Designing a minibinder against a barstar domain protein

Target, a barstar (barnase inhibitor) domain-containing protein from Actinomycetes: MLSRGMFERGSTESLGEMLRTGTPHRLDGSTVTTSAEAMTAIAKALSFPDRFGHNLDALYDCLTDLSWLPAGEHVLVWSEPSVLRGADRPAYEAIRTVLAEAVTDDTPEEAFLSVLLLTD

Starting minibinder, 63 residues: SESINLKGYSESQLIFFVDFAMAYKQAGGDEKVVKKYREKAKKSGDKELLELFEKIVEYLKAN

The two are predicted to dock like this:
Amino acid sequence: MLSRGMFERGSTESLGEMLRTGTPHRLDGSTVTTSAEAMTAIAKALSFPDRFGHNLDALYDCLTDLSWLPAGEHVLVWSEPSVLRGADRPAYEAIRTVLAEAVTDDTPEEAFLSVLLLTD
Amino acid sequence: SESINLKGYSESQLIFFVDFAMAYKQAGGDEKVVKKYREKAKKSGDKELLELFEKIVEYLKAN
């Protein structure tokens, strides 16, 4: 059984099962060095509506909505998250916290979020 | 289908699989996507990547 949540690579959850049952959306972190860039990259990866305000409250609202996506699990795959962590650690931690909070949402009949960090 | 343990693979190898899976699902499981990514894996010269790719393809097709 897949568990909803936030994972780092090397967890017991297999990427293969996430790819089979969920829809992956890659956030390319290689050029993401600021909070604004991270929010833009997340919005692009998950196709946020154009009205998205680039702030943490708006981010949380979109991450727990996802009504513009097909029903089922959507996996945000953040590659190279260490780039933001190194460039702006407070921004990284704030966004990581919002992601962790968003994956605890209990709306199983709609689109819902899981997160995979490709750290280390 | 068996689980695929991803410990020990590089981040670039994992990115390749995520990008493949995205393209594959977006195309509705079109074999042309499998063929395209198989050729990319072969061109990389990374035998470990190619071996893992074939396992993931088998895994995705089984379900």

The site combines a helical stretch of the target, including L15, L19 and R20, with strands carrying P24, H25, R26, V77, S79 and L118, and loop residues such as R9 and E80. The binder meets it mainly through helix 1, while helix 3 lies against the target's helical stretch. All structures and outcomes here are computed, with each change in binding reflecting a prediction about the interface and not a measurement.

Problem: Do S to T at position 3, D to L at position 19, L to V at position 60 and N to M at position 63 together reduce the binder's affinity for the target?

Solution: Yes, predicted affinity decreases, so the starting design remains the parent sequence, the one on which further mutations are made. The variant cannot be placed reliably on the target. Leucine cannot keep the salt bridge between binder D19 and target R26, a plausible cost, but binder L60 and N63 also touch target R20, and the four effects cannot be separated.

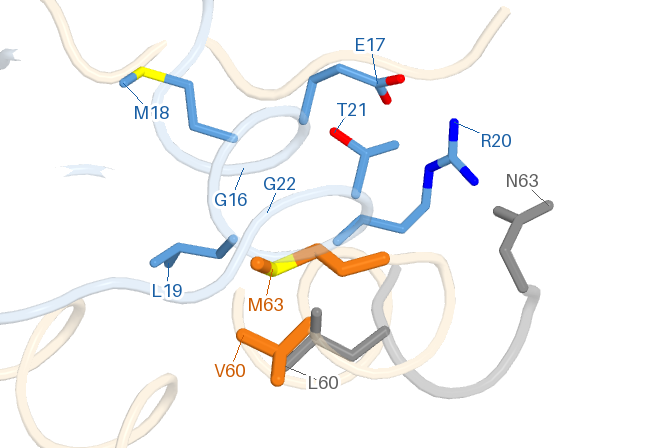
N to M at position 63 and L to V at position 60 are laid onto the parent's pose near target L19 and R20, with old side chains gray, new ones orange and target residues blue. Dashes in these pictures mark polar contacts in a single prediction; the discussion ignores those that don't recur across predictions.

Problem: Is the design with E to L at position 11 a poorer binder than the parent sequence?

Solution: No, it is predicted to be a far better binder, and it becomes the parent sequence. In helix 1, E11 hydrogen bonds to the backbone of target E80 and rests against target E80 and L118. Leucine gives up the bond, keeps the packing and reaches target D120, while binder V18 gains contact with target L19. A nonpolar side chain probably suits target L118 and avoids placing a negative charge beside two acidic residues.

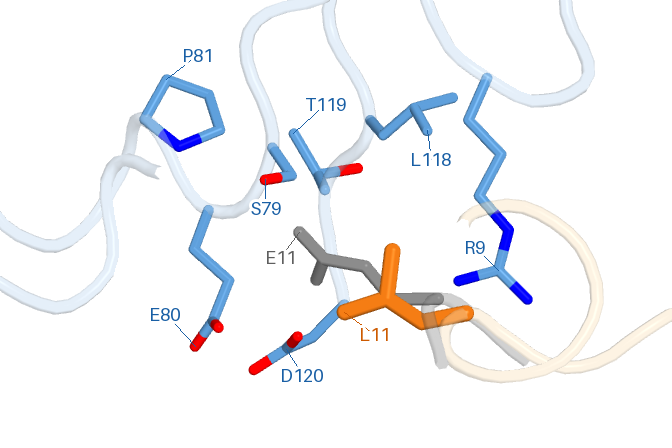
E to L at position 11 is shown with target E80, L118 and D120.

Problem: Would L to W at position 11 hurt the binder's grip on the target?

Solution: Yes, it is expected to weaken binding greatly, so L11 stays. Leucine fits against target E80, L118 and D120, whereas the tryptophan design has no dependable pose. The large indole ring may need more room than this spot offers.

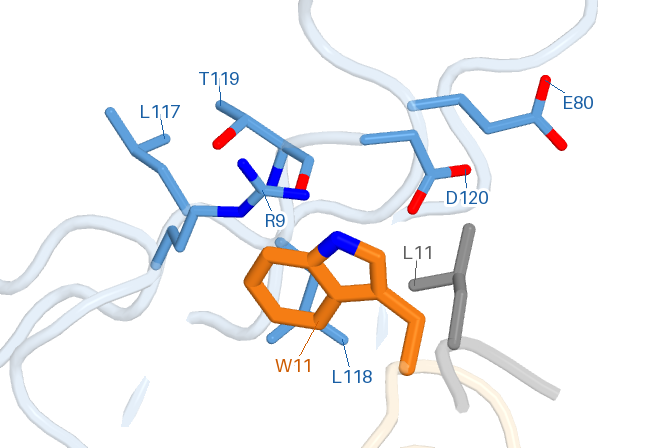
L to W at position 11 appears among target R9, E80, L118 and D120.

Problem: Does M to Q at position 22 reduce affinity for the target?

Solution: No, modelled affinity increases, and Q22 is carried forward. Methionine in this helix 1 position lies across target P24, H25 and R26. Glutamine still packs against the first two and hydrogen bonds to the backbone of target R26. Satisfying that backbone group probably explains the gain. Elsewhere, binder K25 shifts its packing from target P24 to T23, and binder F17 loses contact with target L19.

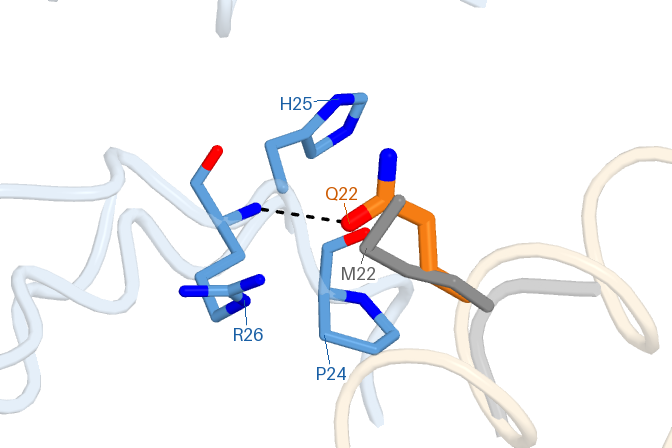
M to Q at position 22 is shown beside target P24, H25 and R26.

Problem: Does I to T at position 4 make a poorer binder than the parent sequence?

Solution: Yes, it is predicted to be a poorer binder, and I4 is kept. This binder loop residue only grazes target G16, and threonine makes no lasting contact. So small a difference explains little, though the larger nonpolar side chain may help organize the binder's own loop.

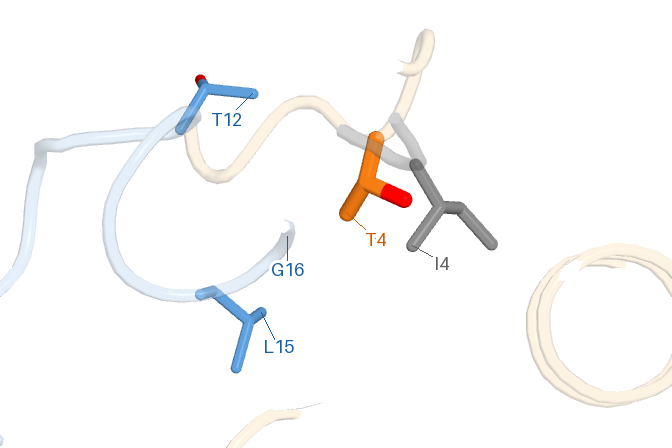
I to T at position 4 is drawn with target T12, L15 and G16.

Problem: Would L to R at position 14, D to S at position 19, A to L at position 21 and Y to H at position 59 hurt the binder's grip?

Solution: Yes, computed binding is much weaker, and the parent sequence stands. No reliable pose emerges, so only the old contacts offer clues. Binder L14 packs against target R9 and L118, where arginine could meet a like charge. Binder D19 pairs with target R26, the small binder A21 sits against target P24, and binder Y59 hydrogen bonds to target E17. Disturbing any of these could contribute.

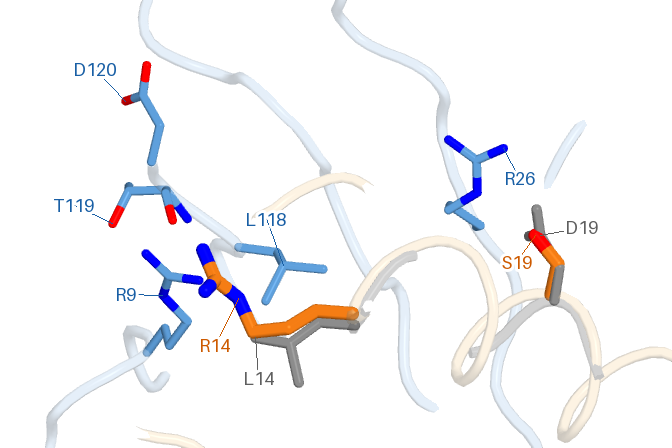
L to R at position 14 and D to S at position 19 are laid onto the parent's pose near target R9, R26 and L118.

Problem: Does I to S at position 4 lower the binder's affinity?

Solution: Yes, predicted affinity falls, and the mutation is dropped. The light touch on target G16 gives way to a hydrogen bond from the serine's backbone to target R9. An added bond does not guarantee a better design, and as with threonine, the cost may lie in removing nonpolar bulk from the loop.

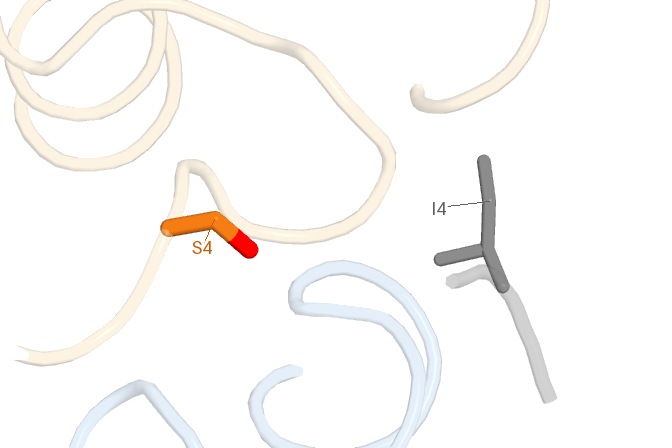
I to S at position 4 is shown with the old binder laid onto the new pose and no target residue close enough to draw.

Problem: Is the design with S to K at position 12 a poorer binder than the parent sequence?

Solution: No, it is modelled as an equivalent binder, and S12 remains. Although this position lies in helix 1, neither side chain makes sustained contact with the target, which probably explains why the added length and charge matter little.

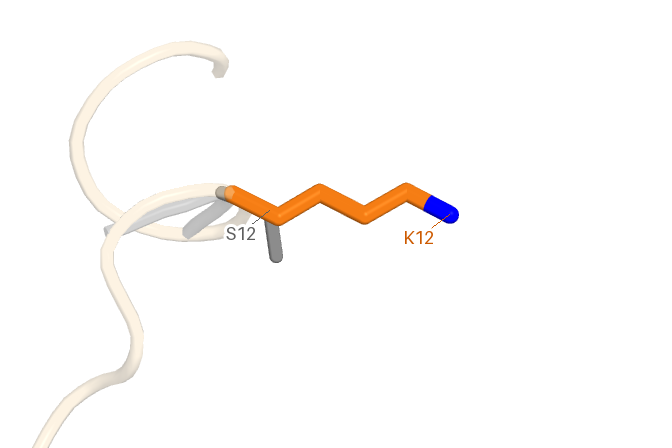
S to K at position 12 is shown with no target residue in drawing range.

Problem: Would F to L at position 17, K to P at position 47, I to F at position 56 and E to A at position 58 loosen the binder's grip?

Solution: No, they are predicted to improve it, and all four enter the parent sequence. None of the old residues holds a steady contact with the target. Now F56 in helix 3 packs against target L19, and L17 in helix 1 brushes the same residue, while binder P47 and A58 stay off the interface. Better nonpolar cover for target L19 is a reasonable explanation, although no single mutation can take the credit.

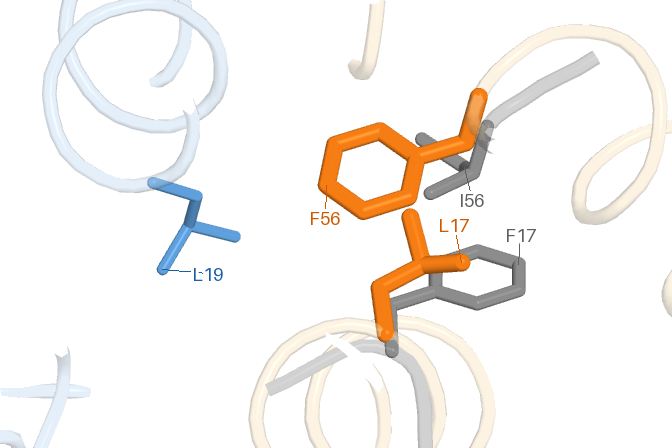
I to F at position 56 and F to L at position 17 are shown with target L19.

Problem: Do S to D at position 1, I to T at position 4, V to I at position 18 and D to K at position 19 reduce affinity?

Solution: Yes, computed affinity drops sharply, and none is kept. The variant's placement is uncertain. Lysine puts a positive charge where binder D19 pairs with target R26, and isoleucine may crowd the space that binder V18 fills against target L19, R26 and V77. The threonine, unfavorable by itself earlier, could add to the loss.

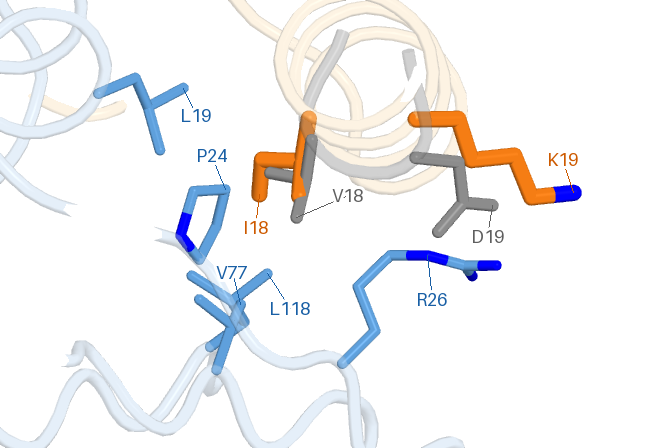
V to I at position 18 and D to K at position 19 appear with target L19, R26 and V77.

Problem: Is the design with D to Q at position 19 a poorer binder than the parent sequence?

Solution: Yes, it is predicted to be far poorer, so D19 stays. Neutral glutamine loses the salt bridge and scarcely reaches target R26. Along helix 1, V18 also loses its contact with target R26, and L14 its contact with target R9. This single mutation suggests that the charge pair helps seat the helix, and that polarity alone cannot replace it.

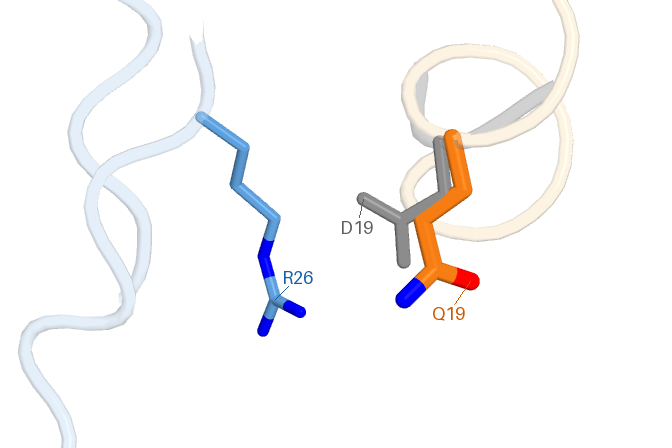
D to Q at position 19 is shown with target R26.

Problem: Would I to L at position 4 hurt the binder's hold on the target?

Solution: No, binding is expected to hold steady, and the parent sequence keeps I4. Leucine loses the faint contact with target G16, just as threonine does, but without the penalty. That points to nonpolar bulk, more than target contact, as the useful property here.

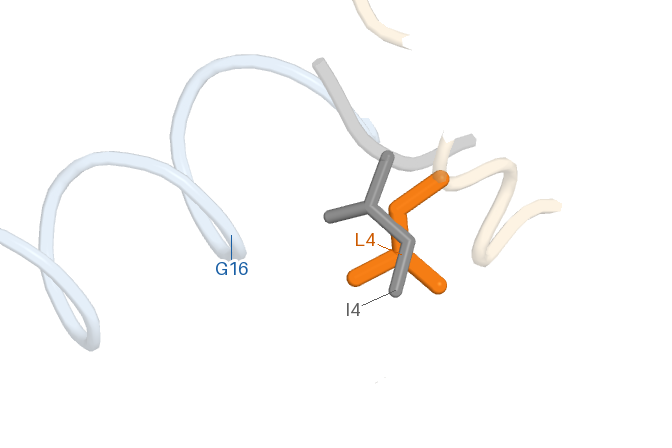
I to L at position 4 is drawn with target G16.

Problem: Does A to E at position 58 reduce the binder's affinity?

Solution: No, predicted affinity is about the same, and A58 remains. Neither residue engages the target from this helix 3 position. Because the mutation restores the original glutamate, it suggests that the earlier gain from four mutations comes from among those at positions 17, 47 and 56.

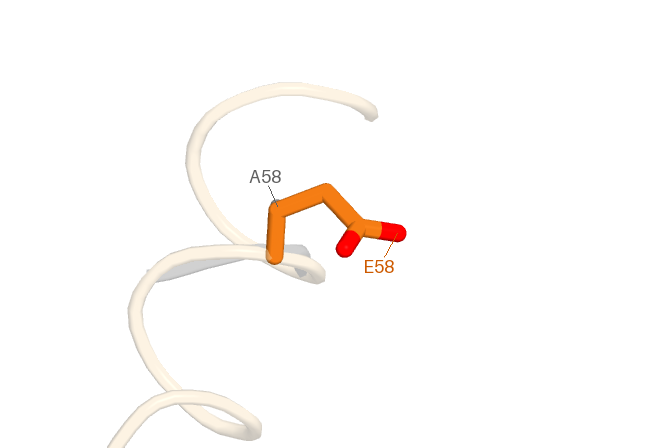
A to E at position 58 is shown with no target residue near enough to include.

Problem: Does I to W at position 15 give a poorer binder than the parent sequence?

Solution: Yes, a much poorer one by prediction, so I15 is retained. Isoleucine in helix 1 rests on target R26 and S79, and tryptophan adds target V77 and L118. However, binder Y9 loses its backbone hydrogen bond to target R9, binder L14 loses its packing on that arginine, and binder Q22 parts from target H25. The bulky ring seems to win local contacts at the expense of the wider fit.

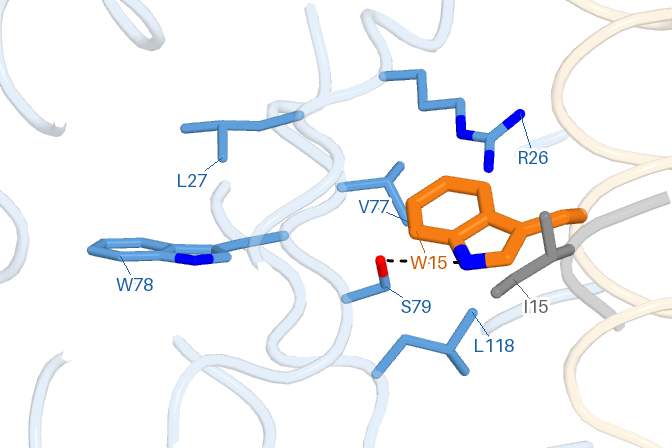
I to W at position 15 appears with target R26, V77, S79 and L118.

Problem: Would D to Y at position 19, Q to Y at position 22, Y to Q at position 59 and L to V at position 60 hurt the binder's grip?

Solution: Yes, modelled binding weakens greatly, and the parent sequence is unchanged. There is no trustworthy pose to inspect. The mutations replace both of the binder's polar partners for target R26, along with two helix 3 residues that lie against target R20. Losing D19 could account for much of this, though the other mutations may contribute.

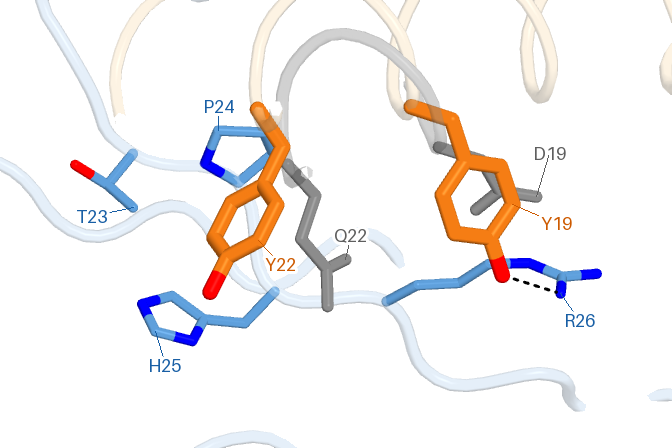
Q to Y at position 22 and D to Y at position 19 are shown with target P24, H25 and R26.

Problem: Does Q to E at position 22 lower affinity for the target?

Solution: No, computed affinity stays level, and Q22 is kept. Glutamate preserves the packing against target P24 and H25 and the hydrogen bond to the backbone of target R26. Both side chains have similar reach and an oxygen that can accept a hydrogen bond, which appears to matter more here than charge.

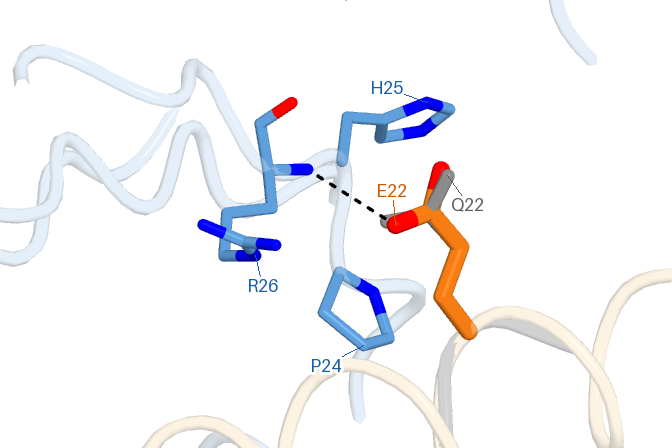
Q to E at position 22 is drawn beside target P24, H25 and R26.

Problem: Is the design with L to G at position 14, V to I at position 18, Q to F at position 22 and Q to G at position 26 a poorer binder than the parent sequence?

Solution: Yes, it is predicted to be far poorer and is set aside. Binder G14 keeps only a trace of leucine's contact with target L118, binder I18 trades target L19 and R26 for L15, and binder F22 lacks the hydrogen bond to target R26. Binder G26 loses a light touch on target H25. The pose shifts, bringing binder Y9 against target S11, T12 and L15, while binder L6 and I15 lose their packing. Two glycines may also destabilize helix 1, but no cause is isolated.

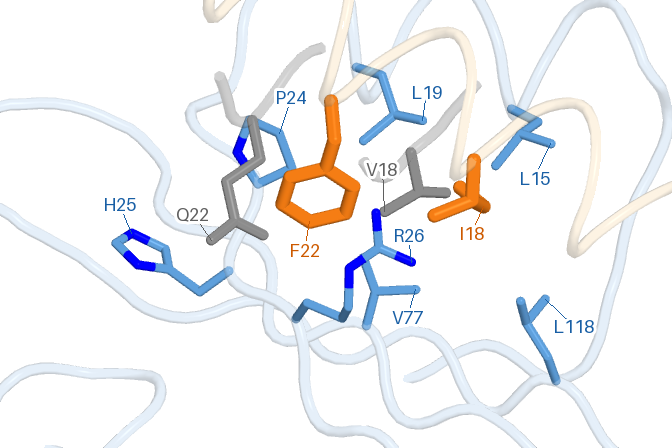
V to I at position 18 and Q to F at position 22 appear with target L15, P24, R26 and V77.

Problem: Would S to Y at position 3, D to K at position 19, Q to F at position 22 and F to L at position 56 hurt the binder's grip?

Solution: Yes, binding is expected to be much weaker, and the parent sequence stays. With no reliable pose, the new contacts are unknown. Lysine and phenylalanine cannot reproduce the salt bridge and side-chain hydrogen bond made to target R26, and leucine may cover target L19 less well than binder F56 does. Binder S3 has no stable target contact to lose.

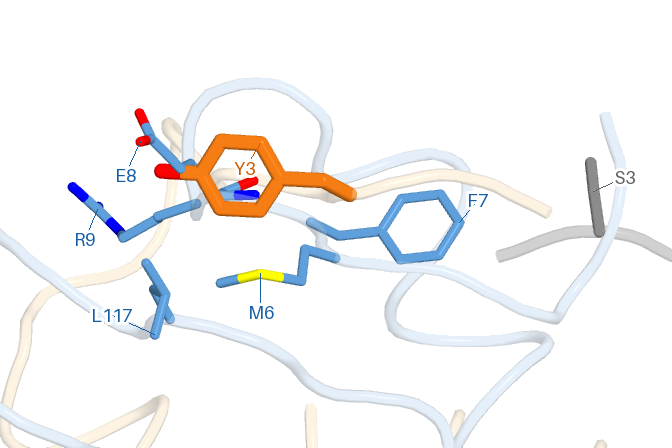
S to Y at position 3 is laid onto the parent's pose near target M6, F7, E8 and R9.

The best design overall is: SESINLKGYSLSQLIFLVDFAQAYKQAGGDEKVVKKYREKAKKSGDPELLELFEKFVAYLKAN

It is predicted to bind far better than the start, with a confidently modelled interface. It carries E to L at position 11, F to L at position 17, M to Q at position 22, K to P at position 47, I to F at position 56 and E to A at position 58.

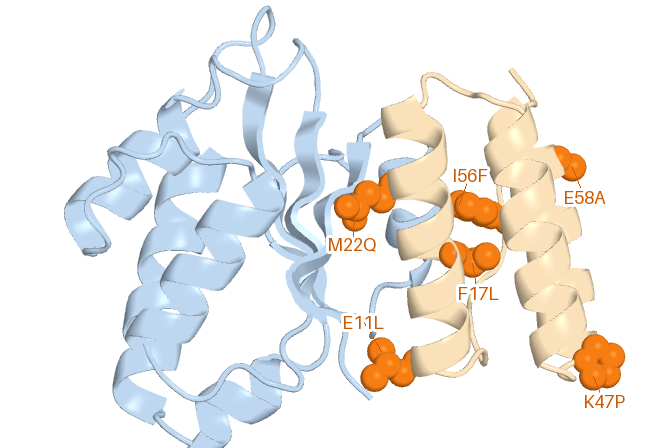
The whole final complex shows the target in pale blue and the binder in pale orange, with side chains that differ from the start as orange spheres.

For this target, the predictions favor a binder whose helix 1 presents medium-sized nonpolar side chains: L11 and L14 against target L118, and I15 and V18 against target R26 and its neighbors. They favor two polar partners for target R26, aspartate at position 19 for its charge and glutamine or glutamate at position 22 for its backbone. In the best model, the target's helical stretch is covered by binder F56, Y59 and L60, while binder K25 hydrogen bonds to the target backbone and the backbone of binder Y9 to target R9, although none of these is tested alone.

Away from the main contacts, the predictions prefer isoleucine or leucine at binder position 4 and tolerate the charged residues tried at positions 12 and 58. They argue against glutamate at position 11, tryptophan at position 11 or 15, small polar residues at position 4, and giving up the salt bridge from binder D19 to target R26.